User: The target is the ASCH domain-containing protein from Thermoproteota.

Target sequence: MARRRSVQQVEPQTFLMSIRPQFAFQILRGEKKFELRRWIGVPVAPGSVVVIYASGSVKALVGEFLVGRVYHGAPEEVWKQVMMHPSPGVDRDDWPYIRGAKKAMALEVEKVIVYPRQVTLQELRRIIPGWQPPISYKVLREGDPLYELIVKRLRRLAGYDEELGVMEKL

Starting minibinder: MSIPERIIEKLRKHFKVDETGKVEYHKQASPDTFVFDLKKSKKDKLWIKSWVRYDPENDEFYLTARRRFIKQ

Predicted starting complex, target first:
């Protein structure tokens, strides 16, 4: 008789991602419906939230997006799945970000939150000495200074209310 | 019943959705995760977006995330 198990998969979480300004603002304007990323061993579950650090010349937290569908697999498979959507907002500029990876992922942009004020790298370091943006992305956990001191405040100012990481049996 | 239909019944019970409320299947977000928009009563302005994971091995459903929003 097989033993029953609860679902022990990755929970929806808050992530911090460094995104090139072009793509970051395409997301925030609702033009880019999928964010593509190489797999780095950290899974992203549907229902997660991505805090956007716009890199390059912007160097600031600019907003968030809610993750809808998640595709993962070989880059070509992920690309094919994204391109099946009407107007995915992904083109030749995006392909290099997953080309050649063993595993890639695509995160559907379900809903965006544009922060009313950007929080610059200089401000971030003033509040959290030595702060560095991620190379690609990382989990932003409860207790993390960025999450506690800055993100929660930005969410309240934006009027956003959420409950992530819930694992309630129905 | 289909998996989304079974989830709708469980969500109505879990969120205590009344006769005037709605639970709408929105999409399948991954092989095991389904997304719903629900409103507990017609008088509520806020909708709740819910992600539900189905565990076929145990035939169990888990609410994994929810968010409140004003539907436009």
């Amino acid at each position: 008789m097989a033993r029953r198990r609860s679902v022990q998969q990755v929970e929806p979480q808050t992530f911090l991602m460094s995104i090139r300004p072009q793509f970051a603002f395409q997301i925030l304007r609702g033009e880019k419906k999928f964010e593509l990323r190489r797999w780095i061993g950290v899974p992203v579950a549907p229902g997660s939230v991505v805090v956007i650090y716009a890199s390059g010349s912007v160097k600031a937290l600019v907003g968030e997006f809610l993750v809808g569908r998640v595709y993962h697999g070989a880059p070509e498979e992920v690309w094919k799945q994204v391109m099946m959507h009407p107007s995915p907002g992904v083109d030749r500029d995006d392909w290099p970000y997953i080309r050649g990876a063993k595993k890639a992922m695509a995160l559907e942009v379900e809903k965006v939150i544009v922060y009313p004020r950007q929080v610059t790298l200089q401000e971030l370091r003033r509040i959290i000495p030595g702060w560095q943006p991620p190379i690609s992305y990382k989990v932003l956990r409860e207790g993390d200074p960025l999450y506690e001191l800055i993100v929660k405040r930005l969410r309240r100012l934006a009027g956003y209310d959420e409950e992530l990481g819930v694992m309630e049996k129905l | 019943m289909s998996i989304p239909e079974r989830i709708i019944e469980k969500l109505r019970k879990h969120f205590k959705v009344d006769e005037t409320g709605k639970v709408e299947y929105h999409k399948q977000a991954s092989p095991d995760t389904f997304v719903f928009d629900l409103k507990k009563s017609k008088k509520d302005k806020l909708w709740i977006k819910s992600w539900v994971r189905y565990d076929p091995e145990n035939d169990e459903f888990y609410l994994t995330a929810r968010r409140r929003f004003i539907k436009q």

Reply: Every structure and change in binding described here is computed, and none is measured.

User: What happens with aspartate in place of the binder's Lys27?

Reply: The swap is predicted to destabilize the complex. Lys27 forms salt bridges with the target's Glu108 and Glu110, while lying against the like-charged Arg69. With aspartate, no reliable arrangement of the complex emerges, so the cause is uncertain. The starting design remains the current lead.

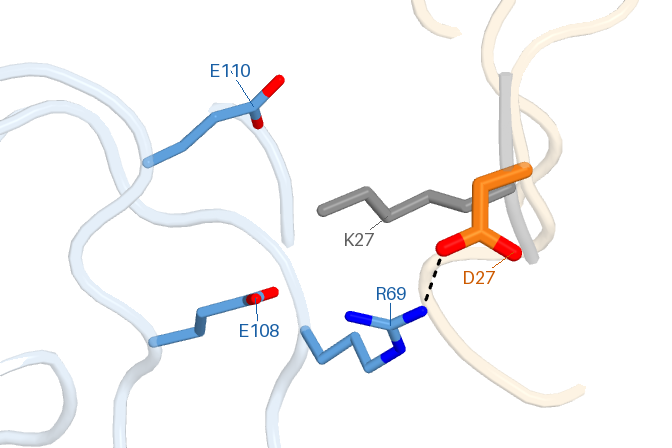
Aspartate in place of Lys27 near the target's Arg69, Glu108 and Glu110, with the old side chain gray, the new one orange and target residues blue. These views use one predicted model apiece and draw its polar contacts as dashes; the text follows the consensus of the predictions, so the two can differ.

User: And aspartate in place of the binder's Glu60?

Reply: Predicted binding is essentially unchanged. Both acids make a salt bridge with the target's Lys169, which suggests that the shorter one reaches well enough. The swap is not kept.

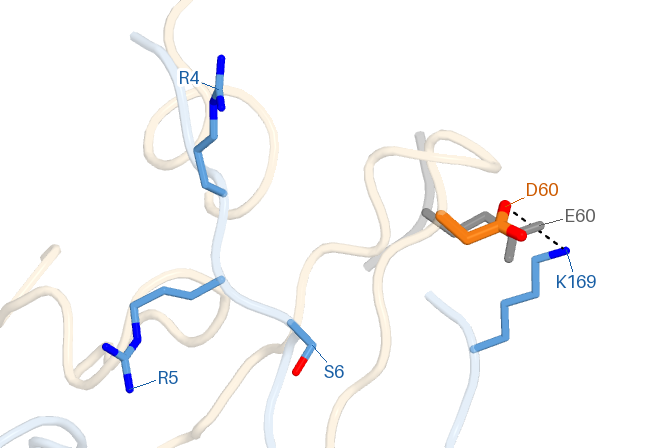
Aspartate in place of Glu60, with the target's Arg5 and Lys169.

User: What about tyrosine in place of Lys10 and phenylalanine in place of Thr64 on the binder?

Reply: Computed binding goes down, and the pair is dropped. In the current lead, Lys10 rests on the target's Leu170, while Thr64 sits against the target's Pro12 and Met167. A ring might crowd either site, but the candidate cannot be placed with confidence and neither swap can be singled out.

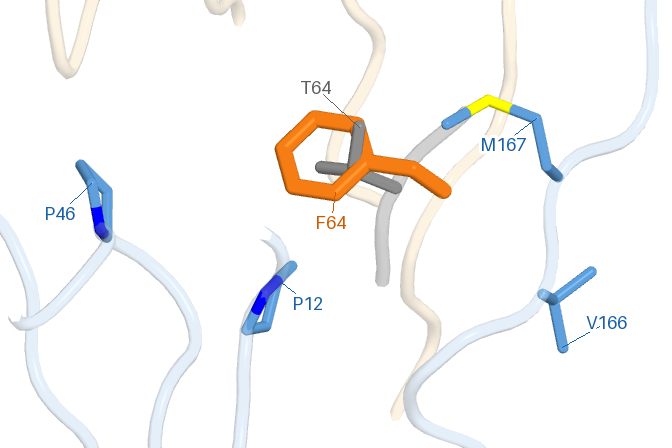
Phenylalanine in place of Thr64, near the target's Pro12, Val166 and Met167.

User: Suppose the binder has aspartate in place of Lys27 together with glutamine in place of Phe69?

Reply: Predicted binding stays about level, so the current lead stands. Asp27 gives up lysine's salt bridges but pairs with the target's Arg69. Gln69 settles against the target's Lys111 and Tyr160, where phenylalanine only grazed Lys111. Since aspartate alone fares worse, glutamine may be compensating.

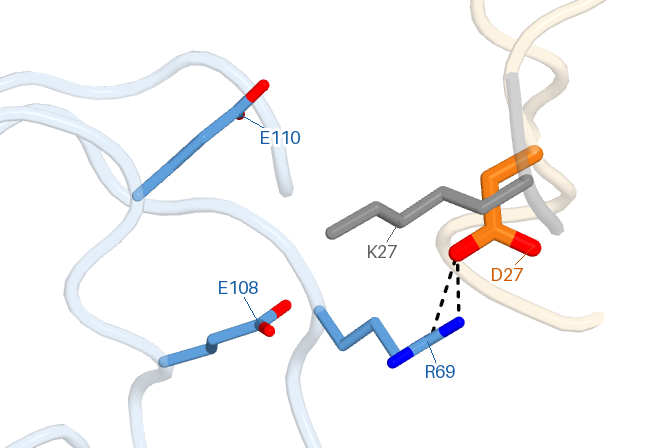
Aspartate in place of Lys27, with the target's Arg69, Glu108 and Glu110.

User: How does histidine in place of the binder's Arg66 fare?

Reply: It makes no clear difference to computed binding and is not adopted. Arginine has a salt bridge and a backbone hydrogen bond with the target's Glu163. Histidine still touches and hydrogen-bonds to that glutamate, so a full positive charge seems dispensable here.

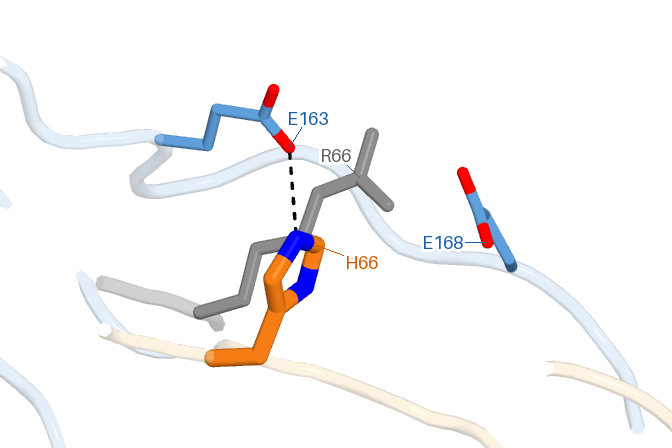
Histidine in place of Arg66, beside the target's Glu163 and Glu168.

User: What of glutamate in place of Asp55 and arginine in place of Leu63 on the binder?

Reply: The predicted stability of the complex hardly moves, and neither is kept. Position 55 only brushes the target with either acid. Arg63 gains salt bridges to the target's Glu163 and Glu168 but loses leucine's contact with the target's Val166, and the neighboring Thr64 loses its backbone bond to that valine. The gains and losses may cancel.

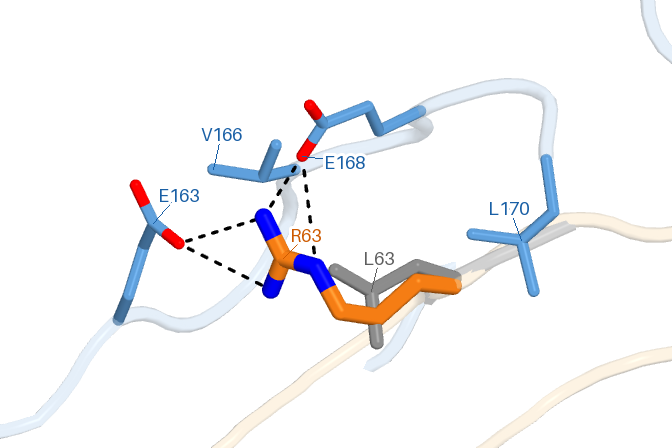
Arginine in place of Leu63, among the target's Glu163, Val166, Glu168 and Leu170.

User: What does tyrosine in place of the binder's Lys27 do?

Reply: Predicted binding is much stronger, and this candidate becomes the current lead. Tyrosine lies against the target's Gly68 and Arg69, giving up lysine's salt bridges to Glu108 and Glu110. Glycine leaves room for a flat ring, and arginine is a good partner for aromatics. That fit, with the repulsion from Arg69 removed, probably outweighs the lost charge pairs.

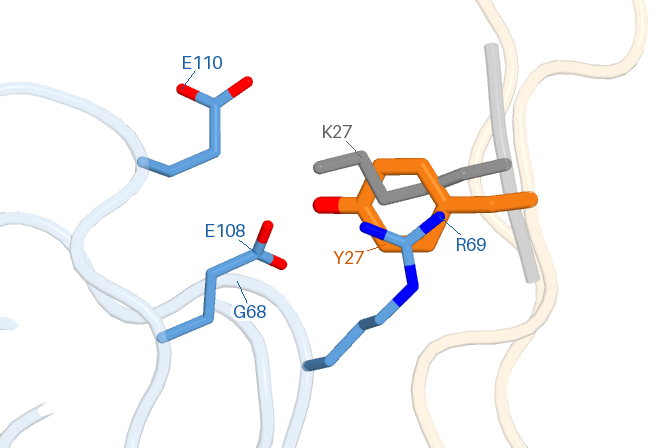
Tyrosine in place of Lys27, with the target's Gly68, Arg69, Glu108 and Glu110.

User: And lysine in place of Tyr27, with asparagine in place of Arg68, both on the binder?

Reply: Computed binding falls sharply, so Tyr27 and Arg68 stay. Lysine regains its salt bridges but loses the contact with the target's Gly68 and again puts a positive charge beside the target's Arg69. Asn68 has no lasting partner, where arginine skimmed the target's Asp161 and Glu163. Undoing the tyrosine gain could explain much of the drop.

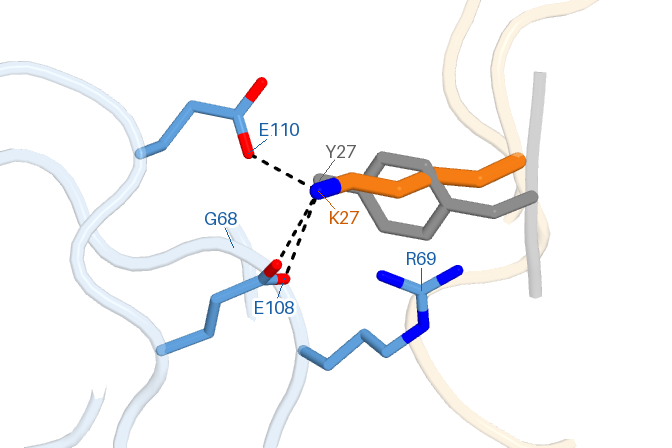
Lysine in place of Tyr27, near the target's Gly68, Arg69, Glu108 and Glu110.

User: What about leucine in place of the binder's Lys10?

Reply: The swap is predicted to leave binding much as it is, and is not carried forward. Either side chain leans on the target's Leu170, so lysine's hydrocarbon stem may already supply what leucine offers.

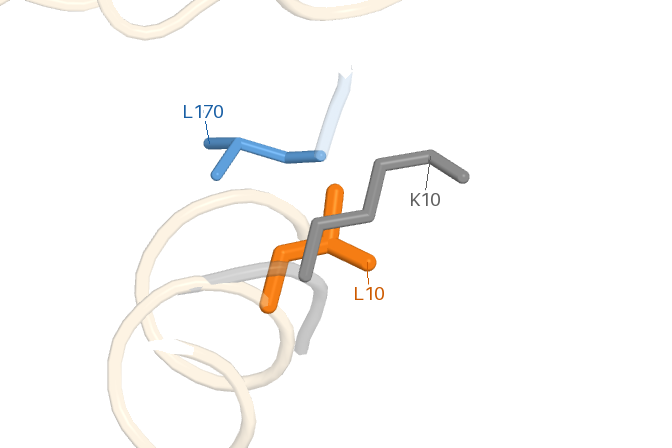
Leucine in place of Lys10, next to the target's Leu170.

User: How does the binder do with tyrosine in place of Phe61 and histidine in place of Tyr62?

Reply: This pair is predicted to impair binding and is set aside. Tyr61 keeps phenylalanine's contact and backbone bond with the target's Leu170. Tyr62 spans the target's Met167 and Lys169, whereas histidine reaches only Lys169. Losing the methionine contact is a plausible cause, though the swaps are not tested separately.

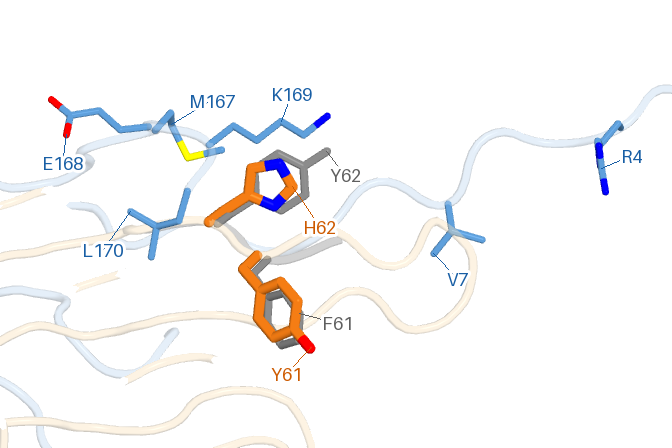
Tyrosine in place of Phe61 and histidine in place of Tyr62, along the target's Met167, Lys169 and Leu170.

User: And asparagine in place of Ser30 with lysine in place of Tyr62 on the binder?

Reply: Predicted binding is weaker, and the current lead holds. Asn30 touches the target's Pro46 as serine does, but the binder's Ala29 loses its backbone bond to the target's Val70. Lys62 keeps contact with the target's Met167 and loses it with the like-charged Lys169. Tyrosine's ability to span both may matter, though either swap could be responsible.

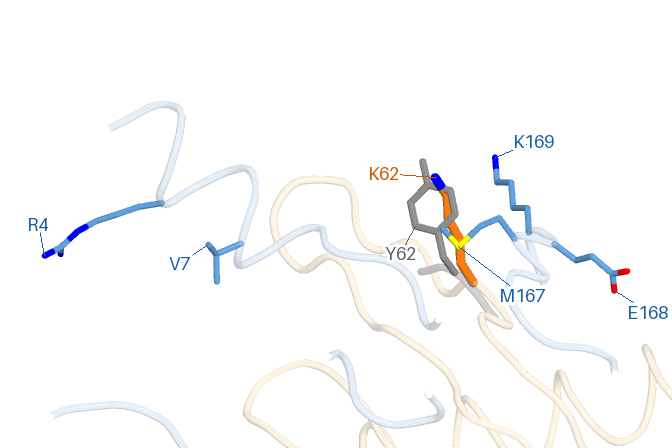
Lysine in place of Tyr62, near the target's Met167 and Lys169.

User: What happens with valine in place of Ala29 and glutamate in place of Arg68 on the binder?

Reply: Together they are predicted to destabilize the complex severely, and both are discarded. Ala29 sits against the target's Pro46 and bonds to the backbone of the target's Val70, so a branched side chain might crowd it. Glu68 could be repelled by the target's Asp161 and Glu163. With no dependable model of the complex, both ideas are conjecture.

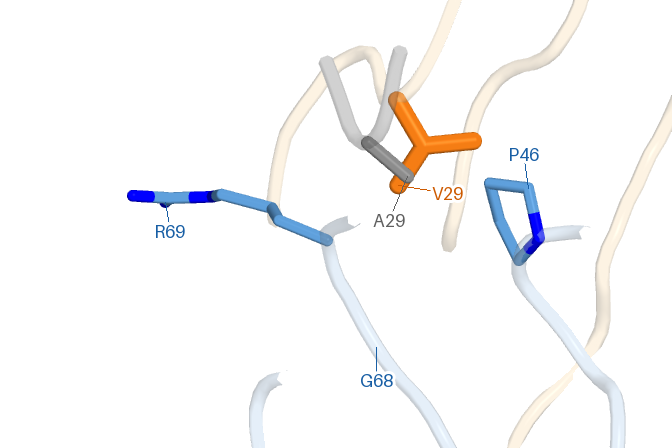
Valine in place of Ala29, near the target's Pro46, Gly68 and Arg69.

User: What about leucine in place of Tyr27 and isoleucine in place of Arg66 on the binder?

Reply: Computed binding goes down steeply, so neither is kept. The swaps remove the ring lying on the target's Gly68 and Arg69 and the charge that pairs with its Glu163 and Glu168. The binder's position becomes uncertain, and the loss cannot be divided between them.

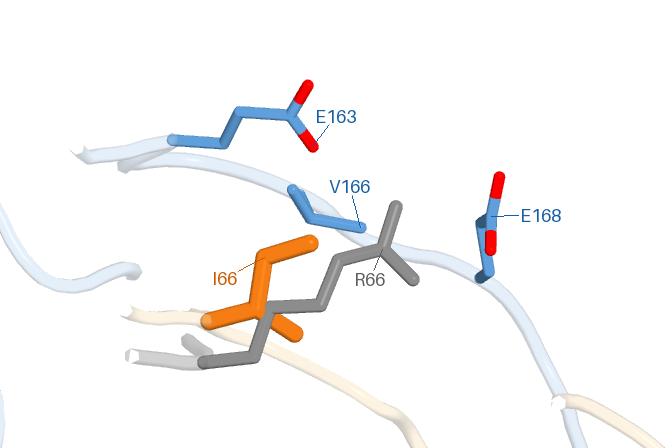
Isoleucine in place of Arg66, near the target's Glu163, Val166 and Glu168.

User: And tyrosine in place of the binder's Ser30?

Reply: It is predicted to impair binding, and serine stays. Tyrosine keeps serine's contact with the target's Pro46 and adds one with the target's Gln9, but the binder shifts. Its Ala29 loses the backbone bond to the target's Val70, and its Thr33 leaves Pro46. The larger side chain seems to disturb the surrounding fit.

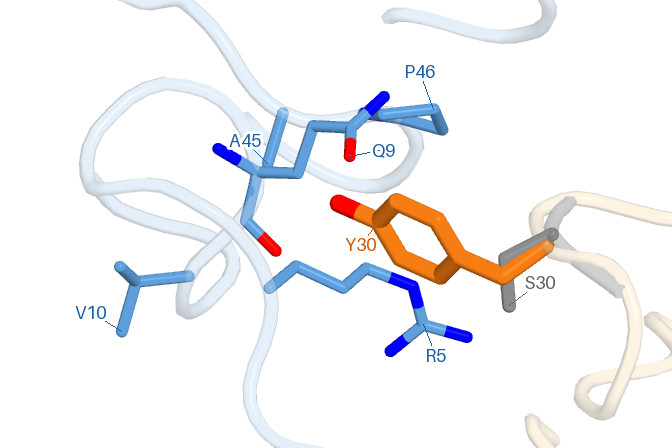
Tyrosine in place of Ser30 near the target's Gln9 and Pro46, with the old binder laid onto the new pose.

User: How about valine in place of the binder's Tyr27?

Reply: Predicted binding is far weaker, so tyrosine is retained. No trustworthy arrangement is found, but a short, branched side chain presumably cannot cover the target's Gly68 and Arg69 as the ring does. Being hydrophobic and uncharged appears insufficient here.

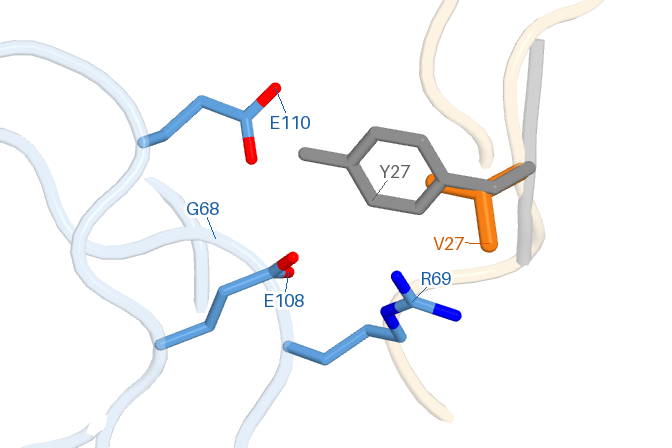
Valine in place of Tyr27, with the target's Gly68, Arg69, Glu108 and Glu110.

User: What do glycine in place of Ala29 and phenylalanine in place of Trp51 do for the binder?

Reply: They are predicted to stabilize the complex, and this candidate becomes the current lead. Gly29 loses alanine's contact with the target's Pro46 but keeps the backbone bond to the target's Val70. Phe51 covers the target's Pro46, Gly47 and Leu66, as tryptophan does. Smaller residues may seat more comfortably, but the contacts do not explain the gain, and neither swap can be credited alone.

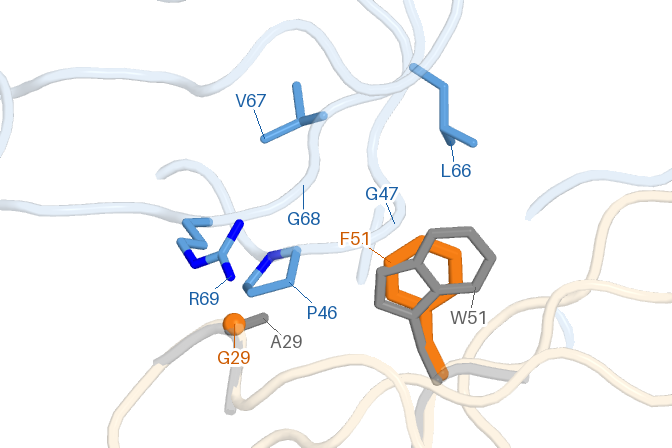
Phenylalanine in place of Trp51 and glycine in place of Ala29, near the target's Pro46, Gly47 and Leu66.

User: And proline in place of the binder's Ala65?

Reply: Computed binding drops a long way, so alanine stays. Ala65 nestles against the target's Pro12 and Gly47, while proline loses both and only skims the target's Glu163, Gly165 and Met167. Proline restricts the backbone and lacks an amide hydrogen, so it probably distorts the binder strand that runs along the target's tail.

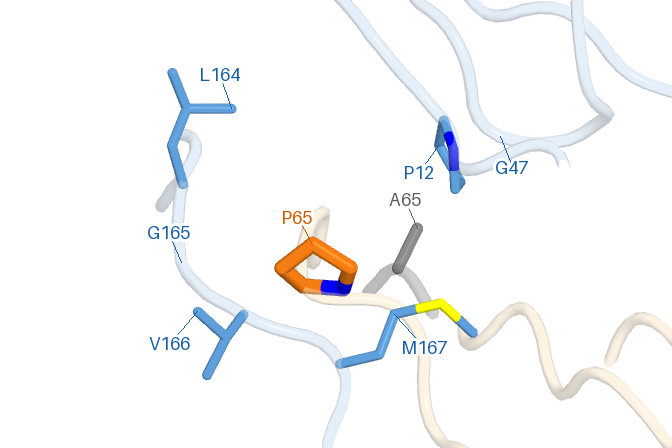
Proline in place of Ala65, near the target's Pro12, Gly47, Gly165 and Met167.

User: Which design comes out best overall?

Reply: It is the one with tyrosine in place of Lys27, glycine in place of Ala29 and phenylalanine in place of Trp51. Its interface is confidently modelled, and its predicted binding is far stronger than the starting design's.

Final sequence: MSIPERIIEKLRKHFKVDETGKVEYHYQGSPDTFVFDLKKSKKDKLWIKSFVRYDPENDEFYLTARRRFIKQ

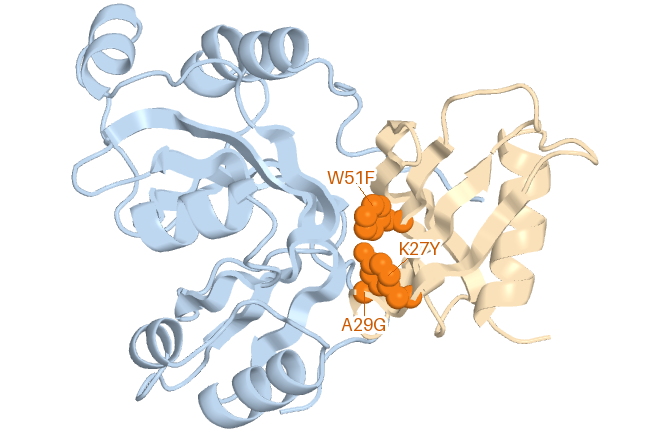
The final complex, with the target pale blue, the binder pale orange and side chains that differ from the start as orange spheres.

User: What does this target want from a binder?

Reply: The predictions most clearly favor tyrosine at binder position 27, lying over the target's Gly68 and Arg69 and, in the final model, hydrogen-bonding to its Glu110. Around the target's Pro46, they favor small binder residues at 29 and 30 that preserve the backbone bond to the target's Val70, with an aromatic at 51. Glycine at 29 and phenylalanine at 51 are supported only as a pair.

The binder's strand from 60 to 67 carries much of the remaining interface, making backbone bonds to the target's tail from Val166 to Leu170. Here the predictions favor an acid at 60 for the target's Lys169, tyrosine at 62 across its Met167 and Lys169, alanine at 65, and a polar partner at 66 for its Glu163. The binder's Leu11, Val52, Phe61 and Leu63 gather around the target's Leu170.

They argue against valine or a return to lysine at 27, a bulky ring at 30 and proline at 65. Extra salt bridges bring no predicted gain when other contacts are lost in exchange.